Scientist: The target is the UPF0246 protein FGF04_24360: MLVLLPPSEGKAPSGRGAPLKPESLSLPGLAGARQAVLDELVELCAADEEKAREVLGLSEGLRGEIAKNVELRTAGARPAGEIYTGVLYDALDLASLDAVAKRRAARSLLVFSGLWGAVRVTDRIPSYRCSMGVKLPGLGALGAHWRAPMAVVLPDAAGTGLVLDLRSSAYAAAWKPKGEVAERTASVRVLHAPTRKVVSHFNKATKGRIVRSLMESGAEPSGPAELAEALRDLGYVVETAGVAGAGKVRMLDVLVDEVH

The starting binder is a nanobody: QVQLQESGGGLVQPGGSLRLSCIASGRISSDFSFGWFRQVPGKERTFVSGISWGSGSTYYVNSVKGRFTISRDRAKNTVYLQMNSLKPEDTAVYYCAAFDTKRLLLYWGQGTQVTVSS

Co-folded model of the target and the binder:
Amino acid sequence: MLVLLPPSEGKAPSGRGAPLKPESLSLPGLAGARQAVLDELVELCAADEEKAREVLGLSEGLRGEIAKNVELRTAGARPAGEIYTGVLYDALDLASLDAVAKRRAARSLLVFSGLWGAVRVTDRIPSYRCSMGVKLPGLGALGAHWRAPMAVVLPDAAGTGLVLDLRSSAYAAAWKPKGEVAERTASVRVLHAPTRKVVSHFNKATKGRIVRSLMESGAEPSGPAELAEALRDLGYVVETAGVAGAGKVRMLDVLVDEVH
Amino acid sequence: QVQLQESGGGLVQPGGSLRLSCIASGRISSDFSFGWFRQVPGKERTFVSGISWGSGSTYYVNSVKGRFTISRDRAKNTVYLQMNSLKPEDTAVYYCAAFDTKRLLLYWGQGTQVTVSS
Repeated sequence: MLVLLPPSEGKAPSGRGAPLKPESLSLPGLAGARQAVLDELVELCAADEEKAREVLGLSEGLRGEIAKNVELRTAGARPAGEIYTGVLYDALDLASLDAVAKRRAARSLLVFSGLWGAVRVTDRIPSYRCSMGVKLPGLGALGAHWRAPMAVVLPDAAGTGLVLDLRSSAYAAAWKPKGEVAERTASVRVLHAPTRKVVSHFNKATKGRIVRSLMESGAEPSGPAELAEALRDLGYVVETAGVAGAGKVRMLDVLVDEVH
Repeated sequence: QVQLQESGGGLVQPGGSLRLSCIASGRISSDFSFGWFRQVPGKERTFVSGISWGSGSTYYVNSVKGRFTISRDRAKNTVYLQMNSLKPEDTAVYYCAAFDTKRLLLYWGQGTQVTVSS
């Protein structure tokens, strides 16, 4: 099973240990594309802070994020699972998993990044600020920059099992499953049952909780139908949405109910 | 079962401050997420701020960052929203929400009116 996760916008501080070792990152086929983004991001942020802020889409209160990017080559790296924060990662709570579930998370979870493309939760990275939605002056739109390298690397990383796609649309643009891989791919939509609408904060919390439940239980669904069954066995209310078909990703609706 | 009681709403001038409180009764676990939502008449409820009951991690929409502070007191089963530098666009009914992430159950308070006008 491969689980595709969005990054958080905010990130924990860099570690105190050794700097990034680019050759140690998972998915070595991404190394050239990573270097290109790293070089331009560091140069942009070092040369002109205000231009960097505008290019990165940062408010004035986030100027300190530009300094993090300047220091990317020297800042202490730490496990990616400790860097990403926010609602999804708080509900996932990787640090409190037992040893068996931690090993399952290490081999199953893949976090998408505007800077790194994709990383495992055990990959050691510094703190950074660069959304996939950014357009860099030299490289252009990062979604487009990542598309070709991801198309080469991600089908092999997907293996033969389920792909669970929990990415936001900005990160989905970097790679879209096709053919037989798409048929093994499930996407999740979390709906408030009374309104049948997404509530953003609870959507992210629920996605993090689903991933945690799968890591703790050791469920290994082979495709979207088996995932829906596994989630129902775990106590989730799941509806299948859309049409099953050749080359199509399956949408699963997970329902949040309320008590009056 | 969880029940929520909000208090602290009222009328305030632009630039003023209010502190909302939400007292939870019933069984609360570290798997709960609490939040404040707000609703303007004729519009949907929108998220304002959230806090994880266990970790104390906090979350804010961009329009309130730096002005609003969410906190919790686990001994009193209470969630707070400190609202500073209030603006007329902050005028709404504010709802406390508790979310049991394990059961996917959402609990709402009754709401408290906040009005920012001169």

Where do they meet?

Colleague: Every structure and outcome here is computed; none comes from a binding measurement. Numbering is sequential along each chain, with no antibody scheme. The binder's CDR3 lies along a target strand, forming backbone hydrogen bonds with Asp257 and Val259, and covers the target's Phe202 and Val256. CDR2 hydrogen-bonds to target Asp90, while binder Asp31 and Glu44 form salt bridges with target Arg209 and Lys197, respectively.

Scientist: How does changing the binder's glycine 50 to histidine, phenylalanine 99 to valine and leucine 106 to lysine affect recognition?

Colleague: Predicted recognition suffers greatly, so the starting design remains the current lead. There, Gly50 grazes target His201, while Phe99 and Leu106 both rest on target Phe202. Shrinking one hydrophobic side chain and charging the other may spoil that patch, but the candidate has no reliable pose, and the changes can't be separated.

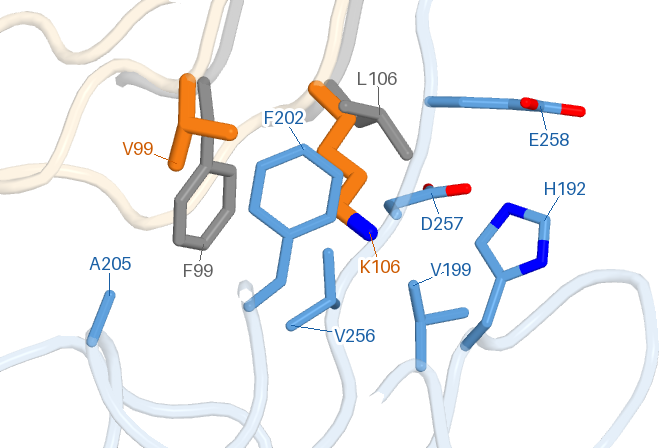
Leucine 106 to lysine and phenylalanine 99 to valine, overlaid on the earlier pose near target Phe202 and Val256, with old side chains gray, new ones orange and target residues blue. The close-ups each come from a single predicted structure, whose polar contacts are dashed; only those that persist from model to model count as bonds in the text.

Scientist: Do phenylalanine 99 to tryptophan and threonine 101 to isoleucine give the target a stronger partner?

Colleague: No, a much weaker one is predicted, so neither is kept. In the current lead, Phe99 sits against target Phe202, Ala205 and Val256, and Thr101 only brushes target Ala205 and Arg209. Both changes enlarge CDR3 side chains, but without a dependable pose the cause stays unclear.

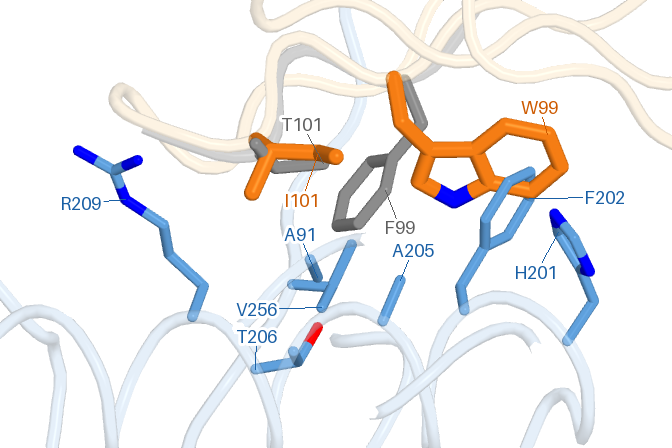
Phenylalanine 99 to tryptophan and threonine 101 to isoleucine, overlaid on the earlier pose near target Phe202, Ala205 and Arg209.

Scientist: I only have budget for candidates that improve binding. Does serine 55 to glycine qualify?

Colleague: It qualifies; predicted binding rises sharply, making this the current lead. Either residue hardly touches target Asp90, but its CDR2 neighbours shift. Ser52 now packs against target Asp90 and Ser57 against target Gly86, while Tyr59 gives up its hydrogen bond to that aspartate. Glycine's backbone freedom may let the loop settle better.

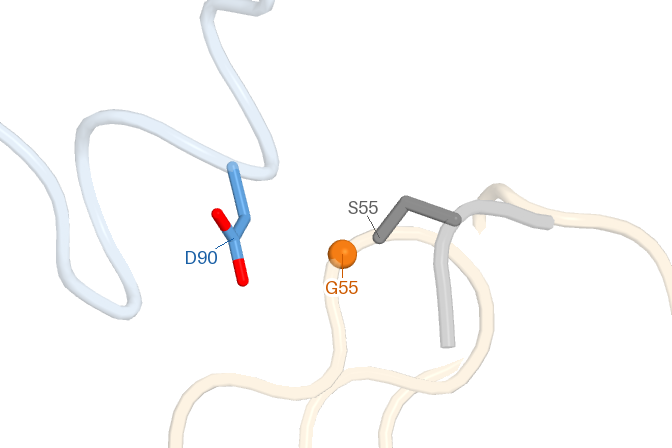
Serine 55 to glycine, beside target Asp90.

Scientist: What do glycine 55 to proline and threonine 58 to isoleucine do to recognition?

Colleague: It is predicted to suffer badly, so Gly55 and Thr58 stay. Proline packs against target Asp90, but position 58 loses its faint contact with target Val87, and the framework's Phe37 and Phe47 leave target Val199. Proline's rigid ring may distort the loop, though isoleucine could share the blame.

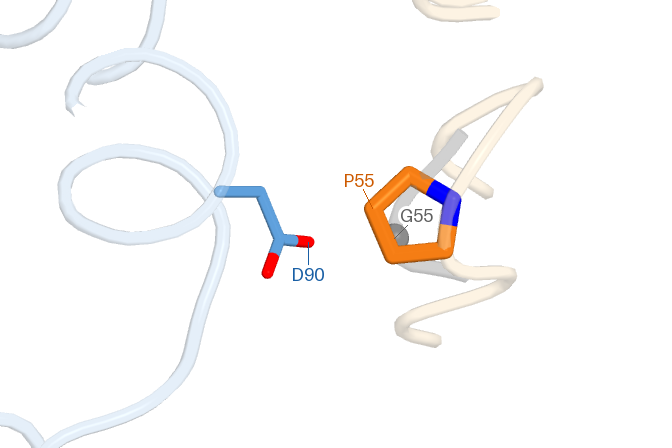
Glycine 55 to proline, beside target Asp90.

Scientist: Would isoleucine 51 to leucine, serine 57 to isoleucine and leucine 104 to isoleucine make a stronger partner?

Colleague: No, a far weaker one in the prediction, and the current lead stands. Its Ile51 scarcely reaches target His201, but Ser57 hydrogen-bonds to target Gly86 and Asp90, and Leu104 nestles among target Thr206, Tyr236 and Val256. Losing the serine hydroxyl or reshaping that leucine could be costly, but there is no trustworthy pose to check.

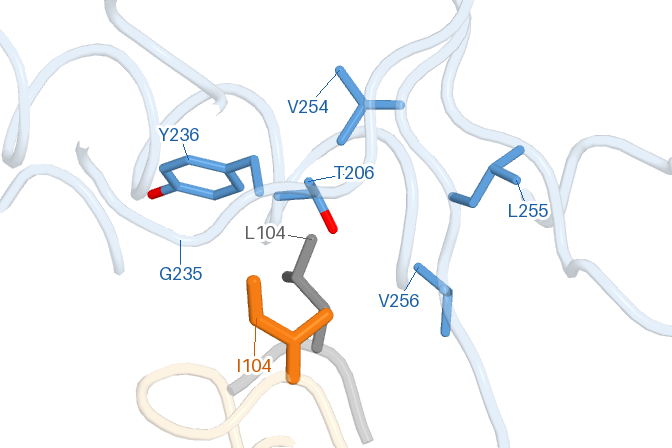
Leucine 104 to isoleucine, overlaid on the earlier pose near target Thr206, Tyr236 and Val256.

Scientist: Do serine 33 to glutamate and leucine 105 to arginine earn a place in the budget?

Colleague: They don't; modelled binding goes down, so both are dropped. Glu33 in CDR1 touches target Phe202 as serine does, while Arg105 keeps target Val259 but loses Asp257, forming no salt bridge with it. A carboxylate beside a hydrophobic ring may be unfavorable too.

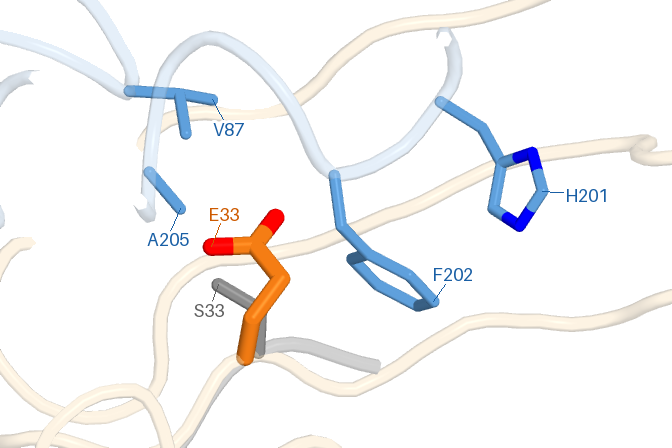
Serine 33 to glutamate, near target His201 and Phe202.

Scientist: How does recognition respond to serine 52 to tyrosine and threonine 101 to tyrosine?

Colleague: It is expected to suffer greatly, so neither carries forward. Tyr101 gains packing on target Ala91, Ala205 and Arg209, while Tyr52 still touches target Asp90 but without serine's hydrogen bond. The framework also slips off target Val199, suggesting that the bulky rings may displace the binder.

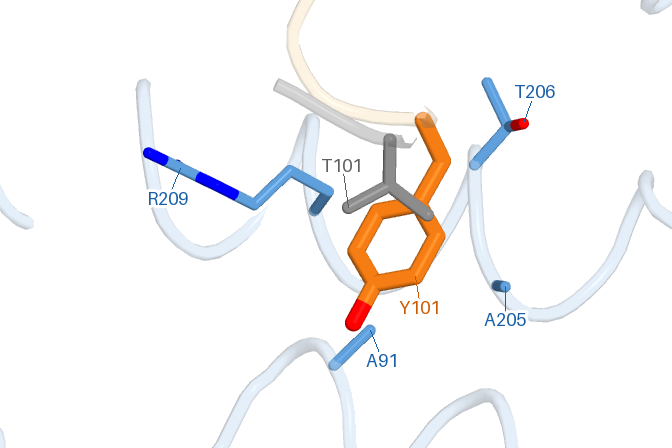
Threonine 101 to tyrosine, near target Ala91, Ala205 and Arg209.

Scientist: Does serine 52 to isoleucine alone give a stronger partner?

Colleague: No, the predicted partner is much weaker, and the current lead holds. Isoleucine adds contact with target Val87 but cannot make serine's hydrogen bond to target Asp90. Its stiff, branched shape may fit too poorly to repay that loss.

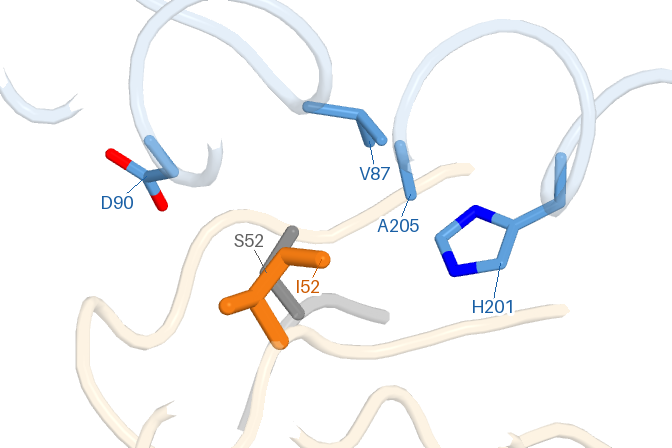
Serine 52 to isoleucine, near target Val87 and Asp90.

Scientist: Does glycine 50 to isoleucine qualify for the budget?

Colleague: It doesn't; computed binding falls steeply, so glycine stays. Gly50 lies just within reach of target His201. Isoleucine reaches target Phe202, but binder Phe37 and Phe47 lose target Val199, and binder Tyr59 loses target Ser200. A large side chain here may wedge the neighbouring surfaces apart.

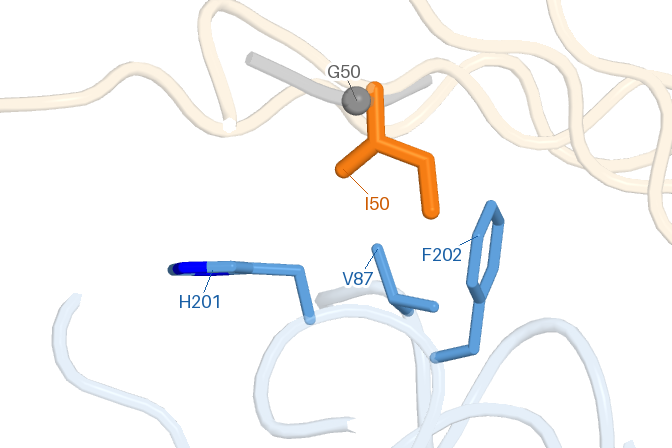
Glycine 50 to isoleucine, near target His201 and Phe202.

Scientist: What happens to recognition with serine 52 to glutamate, tyrosine 59 to phenylalanine and phenylalanine 99 to methionine?

Colleague: Predicted recognition is far poorer, so none is kept. Glu52 hydrogen-bonds to target His201 instead of Asp90, yet still lies against that aspartate, where like charges may repel. Phe59 loses target Ser200, and Met99 retains target Phe202 and Val256. No single change can be blamed.

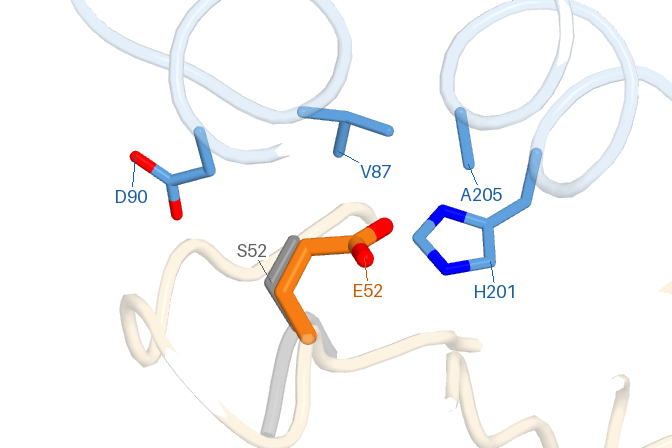
Serine 52 to glutamate, near target Asp90 and His201.

Scientist: Would threonine 101 to aspartate, lysine 102 to threonine and tyrosine 107 to methionine offer the target a stronger partner?

Colleague: No, a far weaker one is expected, leaving the current lead in place. Its Thr101 and Lys102 lie near target Arg209, and Tyr107 rests on target Val259. Adding an acid and removing a positive charge beside arginine sounds helpful, but no convincing pose emerges, and the old contacts don't explain the result.

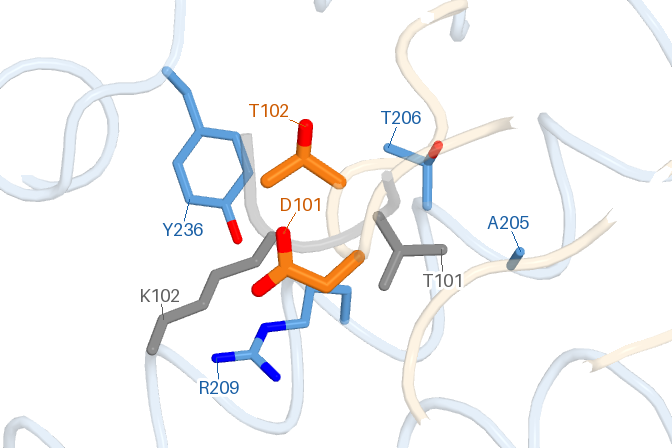
Lysine 102 to threonine and threonine 101 to aspartate, overlaid on the earlier pose near target Ala205 and Arg209.

Scientist: Are serine 52 to methionine and threonine 101 to leucine worth the budget?

Colleague: They are; predicted binding goes up, and both join Gly55 in the current lead. Met52 trades serine's hydrogen bond for packing across target Val87, Asp90, Ala91 and Ala205. Leu101 turns a glancing contact with target Ala205 and Arg209 into real packing. Flexible, unbranched methionine may fit where tyrosine, isoleucine and glutamate struggle, though either change could supply the gain.

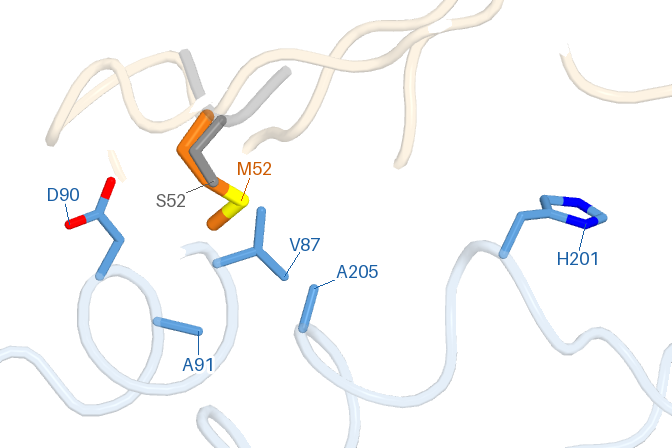
Serine 52 to methionine, near target Val87, Asp90, Ala91 and Ala205.

Scientist: How do glycine 55 to tyrosine, glycine 56 to serine and phenylalanine 99 to tryptophan affect recognition?

Colleague: It suffers in the prediction, so all are dropped. Tyr55 gains a hydrogen bond to target Asp93, and Trp99 reaches target Val190 and Val199 and hydrogen-bonds to Thr206. However, binder positions 56 and 57 lose their backbone hydrogen bonds to target Asp90, and Leu106 leaves target Phe202. Those losses may outweigh the additions.

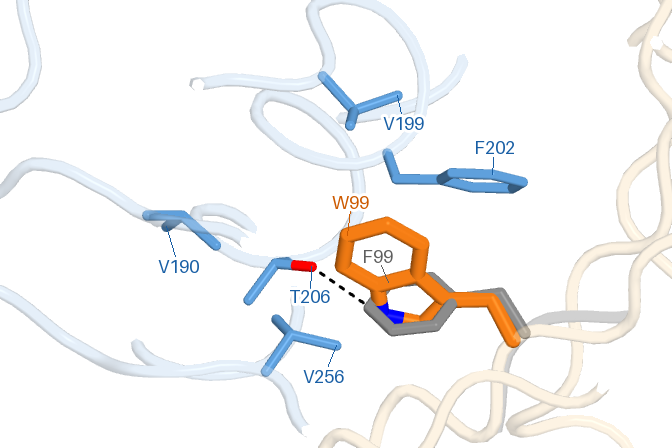
Phenylalanine 99 to tryptophan, near target Val190, Val199, Phe202 and Thr206.

Scientist: Do lysine 102 to arginine, leucine 105 to isoleucine and leucine 106 to isoleucine make a stronger partner?

Colleague: Yes, a stronger one is predicted, and it becomes the current lead. Arg102, like lysine, leaves a positive charge near target Arg209. Ile105 swaps target Asp257 for Glu258 while keeping Val259, and Ile106 adds target Val256 with its backbone hydrogen bonds intact. Isoleucine favors extended backbones, which may suit this strand pairing, but no change is isolated.

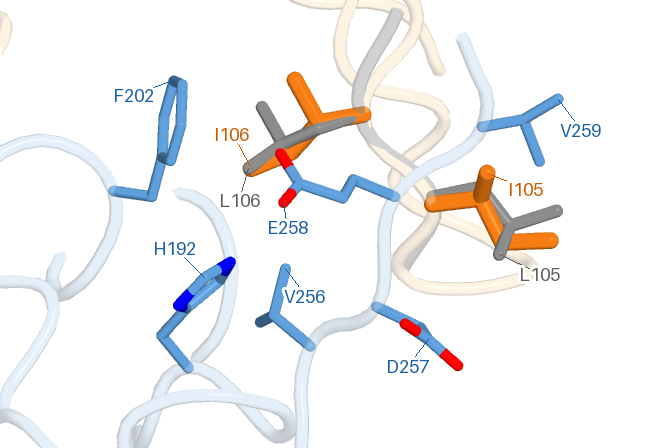
Leucine 105 to isoleucine and leucine 106 to isoleucine, near target Phe202, Val256, Glu258 and Val259.

Scientist: Does glycine 55 to arginine merit the spending?

Colleague: It doesn't; computed binding goes down, so glycine stays. Where glycine makes little contact, arginine forms salt bridges with target Asp90 and Asp93. But binder Glu44 loses its bridge to target Lys197, and Met52 loses target Val87. Loop freedom may matter more here than charge pairing.

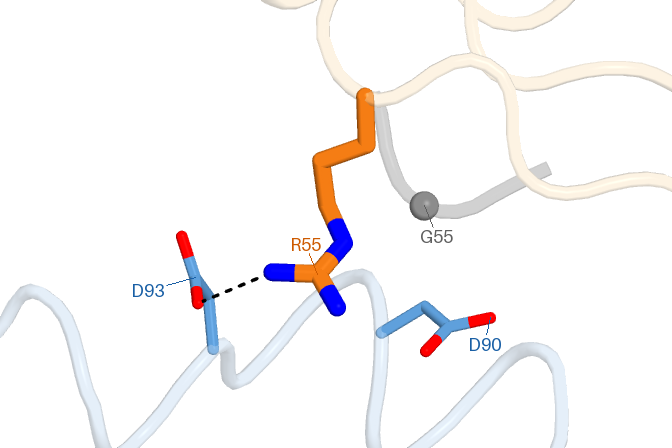
Glycine 55 to arginine, near target Asp90 and Asp93.

Scientist: What is the effect of glycine 56 to asparagine on recognition?

Colleague: Predicted recognition suffers, and the current lead stands. The backbone hydrogen bond to target Asp90 survives, and binder Ser57 even gains one to target Gly86, so the contacts don't account for the decline.

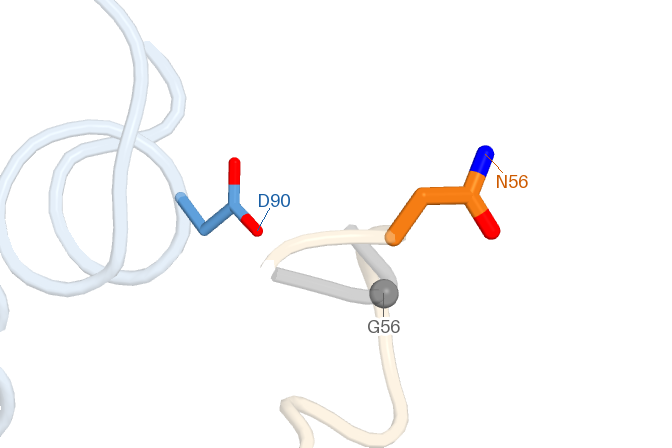
Glycine 56 to asparagine, beside target Asp90.

Scientist: Which design is best overall?

Colleague: The one carrying Met52, Gly55, Leu101, Arg102, Ile105 and Ile106, which has a confidently modelled interface and is predicted to be far better than the start: QVQLQESGGGLVQPGGSLRLSCIASGRISSDFSFGWFRQVPGKERTFVSGIMWGGGSTYYVNSVKGRFTISRDRAKNTVYLQMNSLKPEDTAVYYCAAFDLRRLIIYWGQGTQVTVSS

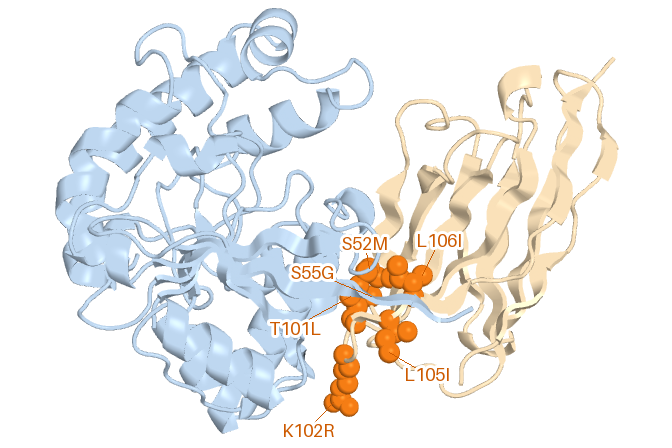
The whole final complex, with the target pale blue, the binder pale orange and side chains that differ from the start as orange spheres.

Scientist: So what does this target want from a binder?

Colleague: The predictions favor a CDR3 whose backbone pairs with target Asp257 and Val259, with hydrophobic Phe99, Leu104 and Ile106 covering the patch around target Phe202 and Val256, and Ile105 and Tyr107 against target Val259. At target Asp90, they favor a compact CDR2, with glycines at 50, 55 and 56 and a hydrogen-bonding serine at 57. Nonpolar Met52 and Leu101 are favored as a pair around target Ala205. The binder's acidic Asp31 and Glu44 and aromatic Phe37, Phe47 and Trp108 complete the interface, though no candidate varies them.

The predictions disfavor replacing those glycines or putting isoleucine at 52. Less certainly, since they come with other changes, they disfavor replacing Phe99, tyrosine at 52 or 101, and new charges at 33, 52, 105 or 106. An added contact tends not to pay when it comes at the cost of those already holding the binder in place.